Q: The target is a DUF3293 domain-containing protein from Chitinibacteraceae.

Target sequence: MDAVERQRLEAAYRATRYVVPALQLGLRIGRRHPDLDAVLQQHGVVAWAFVSAANPRSVALCEHENRARHQNLTDTLAQCGVTWFDGIGEPLDAGWAPESSALVLGVSAERATQLGHDFDQYAVVFGELGGAAQLLWCVPVMGGGRI

Starting minibinder: NNNNKPIAALFIDFYEIVKREGIEDVEEKHRLFFEFMHERFPDLSDDDLEELFDAYIDWAAEVDQ

The predicted pose of the binder on its target:
Amino acid sequence: MDAVERQRLEAAYRATRYVVPALQLGLRIGRRHPDLDAVLQQHGVVAWAFVSAANPRSVALCEHENRARHQNLTDTLAQCGVTWFDGIGEPLDAGWAPESSALVLGVSAERATQLGHDFDQYAVVFGELGGAAQLLWCVPVMGGGRI
Amino acid sequence: NNNNKPIAALFIDFYEIVKREGIEDVEEKHRLFFEFMHERFPDLSDDDLEELFDAYIDWAAEVDQ
Repeated sequence: MDAVERQRLEAAYRATRYVVPALQLGLRIGRRHPDLDAVLQQHGVVAWAFVSAANPRSVALCEHENRARHQNLTDTLAQCGVTWFDGIGEPLDAGWAPESSALVLGVSAERATQLGHDFDQYAVVFGELGGAAQLLWCVPVMGGGRI
Repeated sequence: NNNNKPIAALFIDFYEIVKREGIEDVEEKHRLFFEFMHERFPDLSDDDLEELFDAYIDWAAEVDQ
């Protein structure tokens, strides 16, 4: 993935609200979330990830395909025995559809990026206890510009 | 019809305007960003525009690095 494509994707990820309705959370990249920190402490974990299986490699799929992919994601999470909650990636651009997602507790950055890679995602949102939410790339990114 | 242009493309367009015009003042960027986005998405609330501007500033800071 080149630098121009990365910049475009990063803008899209940053212009998204990552919602977890059961916890009444609205996460934003670059922000700290003390209410999520409290949830992490209650579960005895130090990190979290927000992951979608929808629209692999940013290629729009129809609704039923994205539902099947989300079911596969949640089945995978259930089999791993991790704590997770339903999430929604809500673009601030009203012209784009929300994406079904999951907030996953107690995963390392490496496991989070592997999970996103396994579901053909360019990136996941990740955070540590007390830290700001950050974007982690699941694919190699190249420095430098292209023409 | 710019209503179908994704926000990612609009961030890039606005960034290039800011750099071309040499605008450095955050309050001026804020005012121009609101005008730019309202012209393209007239139904966005001021609260939505504030969230978008915050996202733009964080994004632009990464681009500048």

All structures and binding effects here are computed predictions, not measurements.

The first variant carries L52H, in the binder's third helix, where leucine rests against target L92. How does it fare?

A: The predicted effect is negative, so the starting design remains the current lead. No reliable binding pose emerges. Histidine may be too polar for this hydrophobic contact.

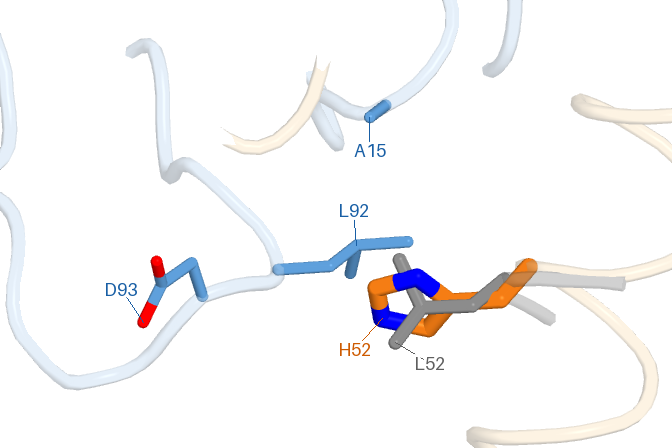
Binder L52H beside target A15, L92 and D93, with the old side chain gray, the new one orange and target residues blue. These views use one predicted model apiece and draw its polar contacts as dashes; the text follows the consensus of the predictions, so the two can differ.

Q: What about A9D, in the binder's first helix, where alanine has no consistent target contact?

A: It is superior by the score and becomes the current lead. The aspartate forms a salt bridge with target R8, which probably explains the gain.

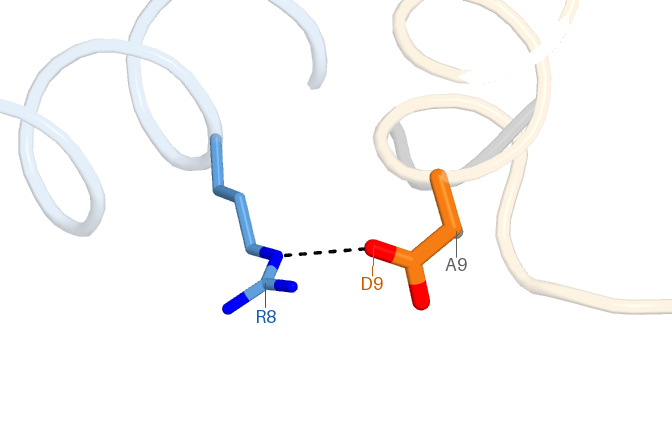
Binder A9D with target R8.

Q: The next variant combines A8P in the first helix with A55I in the third. These alanines touch target A11 and R14, respectively.

A: The predicted effect is positive, and both mutations carry forward. Proline contacts target R8, A11 and A12, while isoleucine reaches target R14 and A15. Binder F11 loses target A11, and binder L52 loses target A15. The larger nonpolar side chains may fit the surface more closely, but neither can be credited alone.

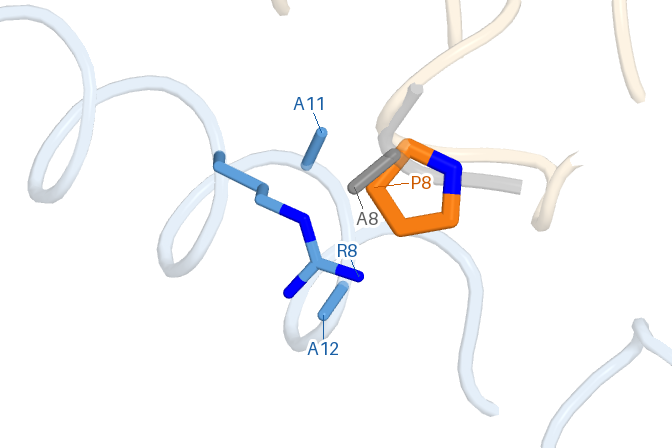
Binder A8P with target R8, A11 and A12.

Q: Binder F41 sits in a loop, without a stable partner on the target in the current lead. What does F41R do?

A: This variant is far superior by the score and takes over as the current lead. Arginine makes a salt bridge with target D93, and binder F11 regains target A11. The charge pairing seems to outweigh any repulsion from binder D43, now also near that aspartate.

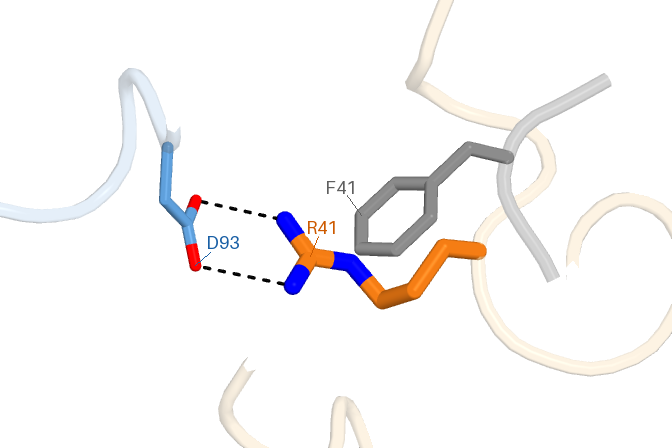
Binder F41R with target D93.

Q: In the third helix, binder E62 lies near target E10, another negative charge. What happens with E62N?

A: The predicted effect is neutral, so glutamate stays. Asparagine hydrogen-bonds to target E10, but binder D58 loses its salt bridge to target R31. The changes may offset each other.

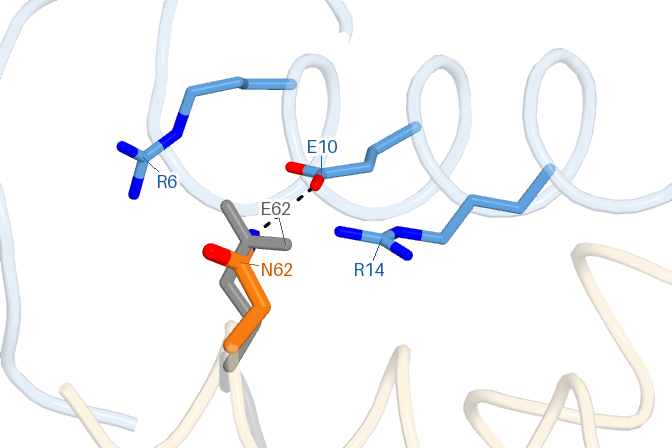
Binder E62N with target R6, E10 and R14.

Q: How about I12Y with L52Q? The first-helix isoleucine lies against target R8, and the leucine against target L92.

A: The pair is far inferior by the score and is dropped. The binder cannot be placed with confidence. A polar residue at 52 may be costly, as with histidine, though the bulky tyrosine could also be responsible.

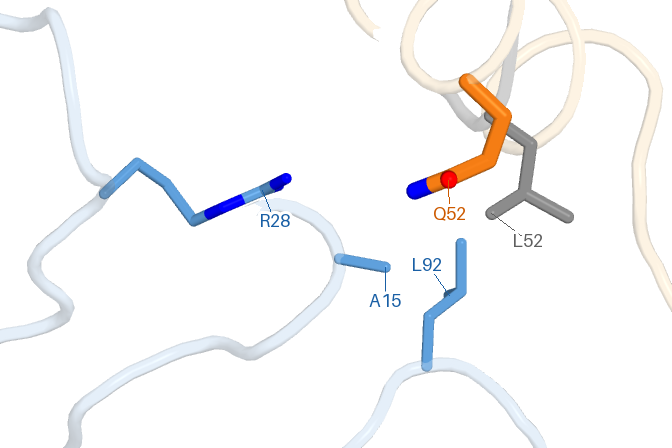
Binder L52Q with target A15, R28 and L92.

Q: Binder W59, in the third helix, touches target Q7, E10, A11 and R14 and hydrogen-bonds to the Q7 backbone. What follows from W59N?

A: A strongly negative predicted effect. Asparagine keeps the backbone bond and the target A11 contact, and hydrogen-bonds to target E10, but loses the remaining packing. Other binder residues gain contacts, while binder L52 loses target L92. Hydrogen bonds apparently cannot replace a broad ring lying across the target helix.

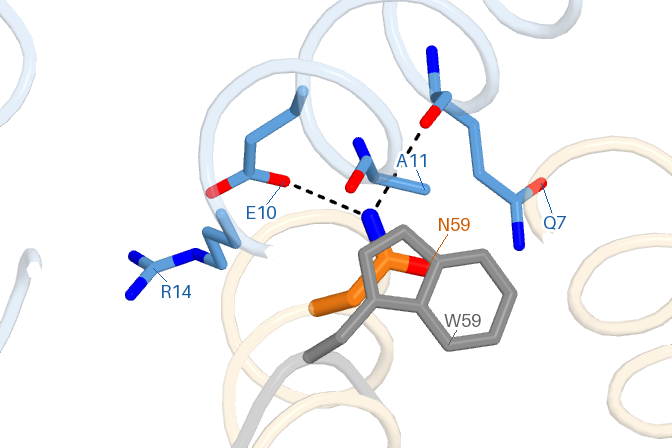
Binder W59N with target Q7, E10, A11 and R14.

Q: And L52M, replacing the leucine that meets target L92?

A: It is about level by the score, and the current lead stands. Methionine maintains that contact, suggesting that another hydrophobic side chain of similar size can serve here.

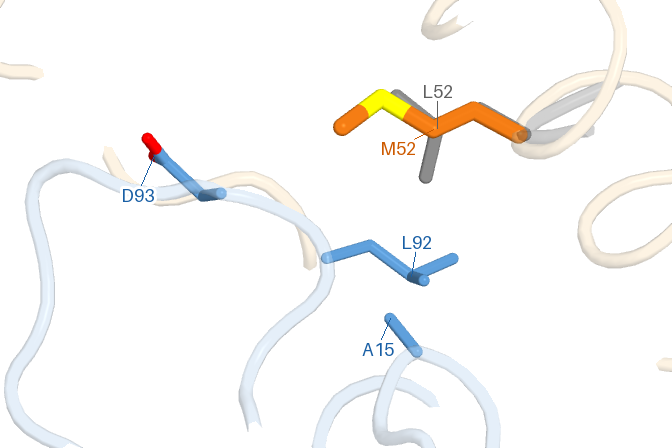
Binder L52M with target A15, L92 and D93.

Q: Near the end of the third helix, binder V63 touches target Q7. How does V63Y compare?

A: It is inferior by the score. Tyrosine keeps that contact and adds hydrogen bonds to target R6 and E10, so the contacts do not explain the decline.

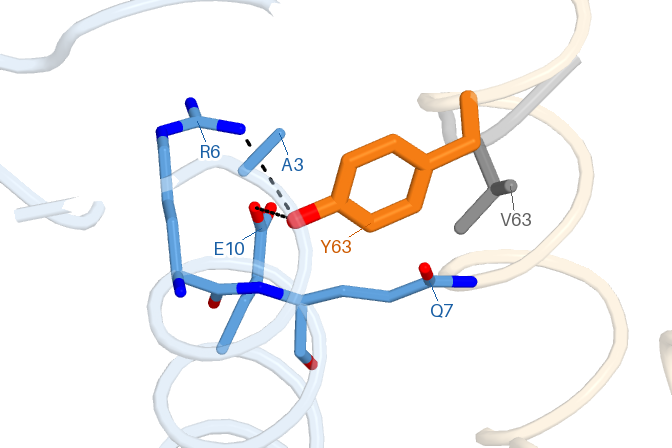
Binder V63Y with target A3, R6, Q7 and E10.

Q: Another variant pairs I7L with E62Q. The isoleucine, in the first helix, contacts target D93, and the glutamate sits near target E10.

A: Together their predicted effect is neutral, and neither is kept. Leucine still meets target D93, while glutamine hydrogen-bonds to target Q7 and rests against target E10. Binder Y15 and V63 pick up target I147, binder F11 loses target A11, and binder D43 is no longer near target D93. Easing the like-charge pairings brings no evident net benefit.

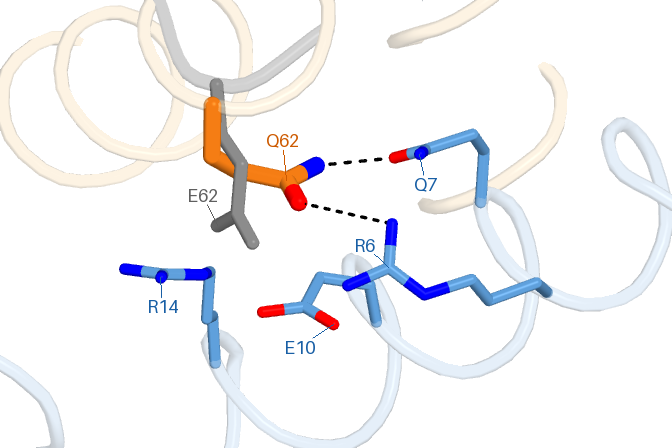
Binder E62Q with target R6, Q7, E10 and R14.

Q: What about P8L with W59V? Proline lies against target R8, A11 and A12, and tryptophan spans target Q7, E10, A11 and R14.

A: The predicted effect is strongly negative, with no dependable pose to inspect. Losing the large ring is a plausible cause, given W59N, but the leucine's share cannot be separated out.

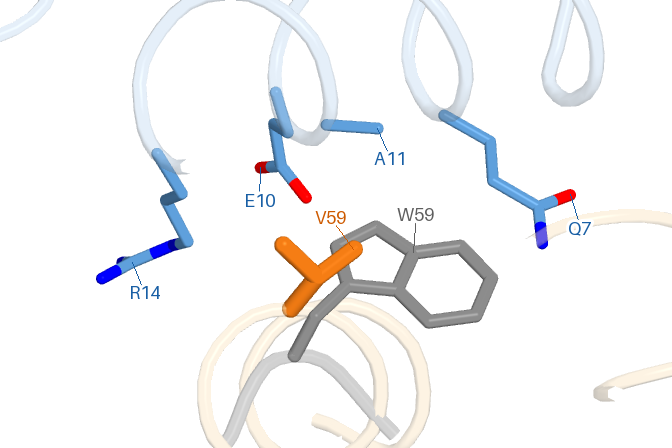
Binder W59V with target Q7, E10, A11 and R14.

Q: E51F and I55D both fall in the third helix. In the current lead, the glutamate touches target L92, and the isoleucine touches target R14, A15 and R28. What is their joint effect?

A: The variant is far inferior by the score. Phenylalanine contacts target R28, while aspartate forms a salt bridge with that arginine and keeps target R14 but loses A15. Among other shifts, binder I7 and L52 gain contacts and binder P6 loses target W96. Putting a charge where nonpolar packing was may cost more than the bridge returns, although either mutation could be to blame.

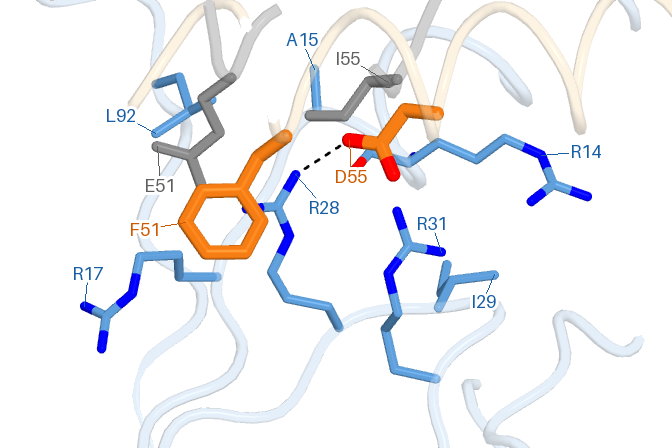
Binder E51F and I55D with target residues including R14, A15, R28 and L92.

Q: Back at the binder glutamate near target E10, what does E62Y give?

A: Essentially no change by the score, so it is not adopted. Tyrosine lies against target E10 and removes the like-charge pairing. As with asparagine and glutamine, this suggests that the repulsion matters little.

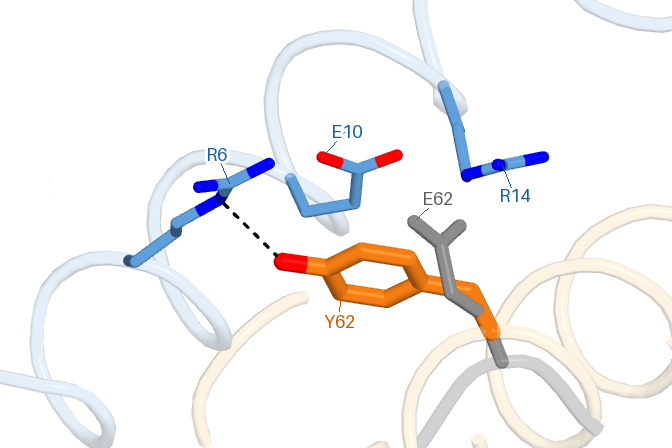
Binder E62Y with target R6, E10 and R14.

Q: And V63H, at the valine touching target Q7?

A: Its predicted effect is negative. Histidine retains the contact, leaving no clear explanation. Taken with tyrosine, it hints that this position prefers a compact nonpolar side chain to a ring.

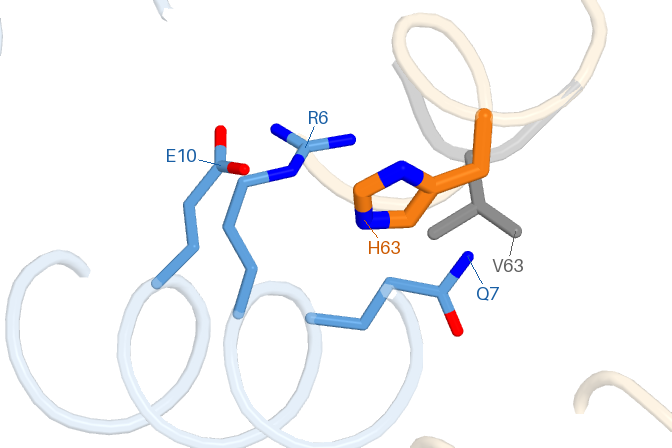
Binder V63H with target R6, Q7 and E10.

Q: What happens with W59A, where tryptophan covers target Q7, E10, A11 and R14?

A: By the score, it is far inferior to the current lead, and no trustworthy pose is found. A methyl group presumably leaves most of that surface uncovered, and it cannot hydrogen-bond to the target backbone.

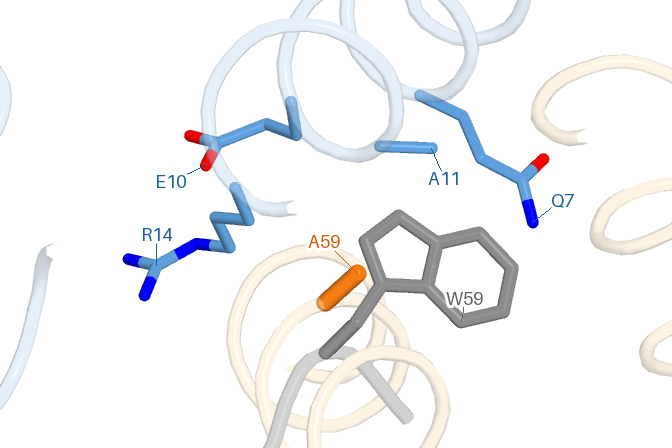
Binder W59A with target Q7, E10, A11 and R14.

Q: How does W59F do against that same stretch of target helix?

A: The predicted effect is negative, though less severe than with alanine or asparagine. Phenylalanine still contacts target Q7, E10 and A11, but lacks the backbone hydrogen bond and the reach to target R14. Binder I12 and E62 gain contacts with target Q7 and E10, respectively. A smaller aromatic ring seems to do only part of tryptophan's job.

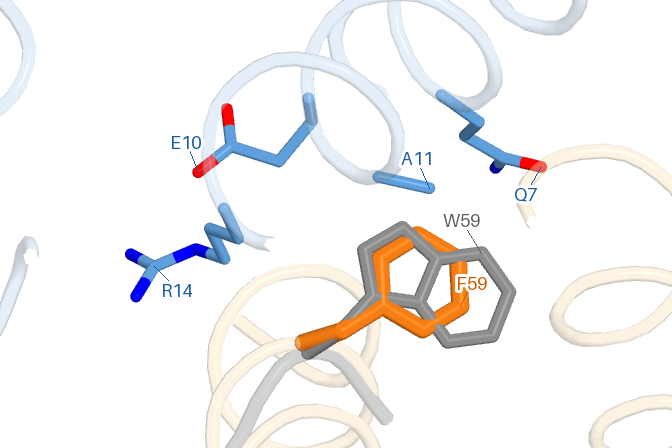
Binder W59F with target Q7, E10, A11 and R14.

Q: What about I7V, at the isoleucine resting against target D93?

A: The predicted effect is neutral, and isoleucine stays. Valine keeps the contact, with a backbone hydrogen bond to the same residue. This position appears to tolerate modest changes in aliphatic shape.

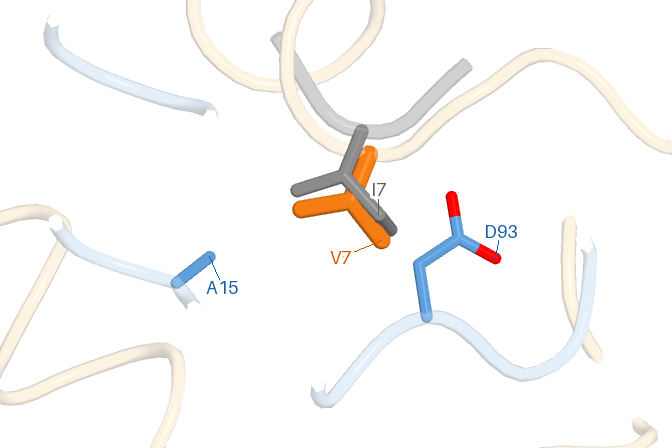
Binder I7V with target A15 and D93.

Q: Which design ranks highest overall?

A: The one carrying A8P, A9D, F41R and A55I. It is far superior to the start by the score, and its interface is predicted with confidence.

Its sequence: NNNNKPIPDLFIDFYEIVKREGIEDVEEKHRLFFEFMHERRPDLSDDDLEELFDIYIDWAAEVDQ

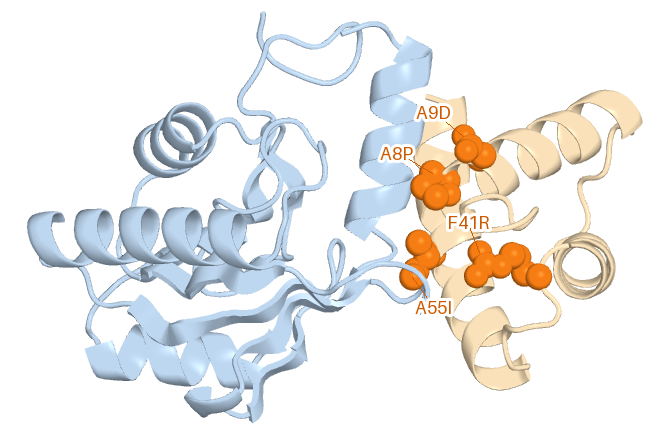
The whole final complex, with the target pale blue, the binder pale orange and side chains that differ from the start as orange spheres.

Q: What does this target want from a binder?

A: The predictions favor close nonpolar packing along the target helix from Q7 to R14. Tryptophan at binder position 59 is the clearest preference, offering both a broad ring and a hydrogen bond to the target backbone. Binder P8 and I55 are favored as a pair, as are leucine or methionine at 52 against target L92 and valine at 63 against target Q7.

They also favor complementary charges around that packing: arginine at 41 facing target D93, and aspartate at 9 facing target R8. Binder position 7 accepts similar aliphatic residues, and 62 tolerates varied chemistry.

The predictions argue against smaller residues at 59, polar ones at 52, and tyrosine or histidine at 63, as well as E51F combined with I55D. An added hydrogen bond or salt bridge does not by itself improve predicted binding, particularly when packing is given up for it.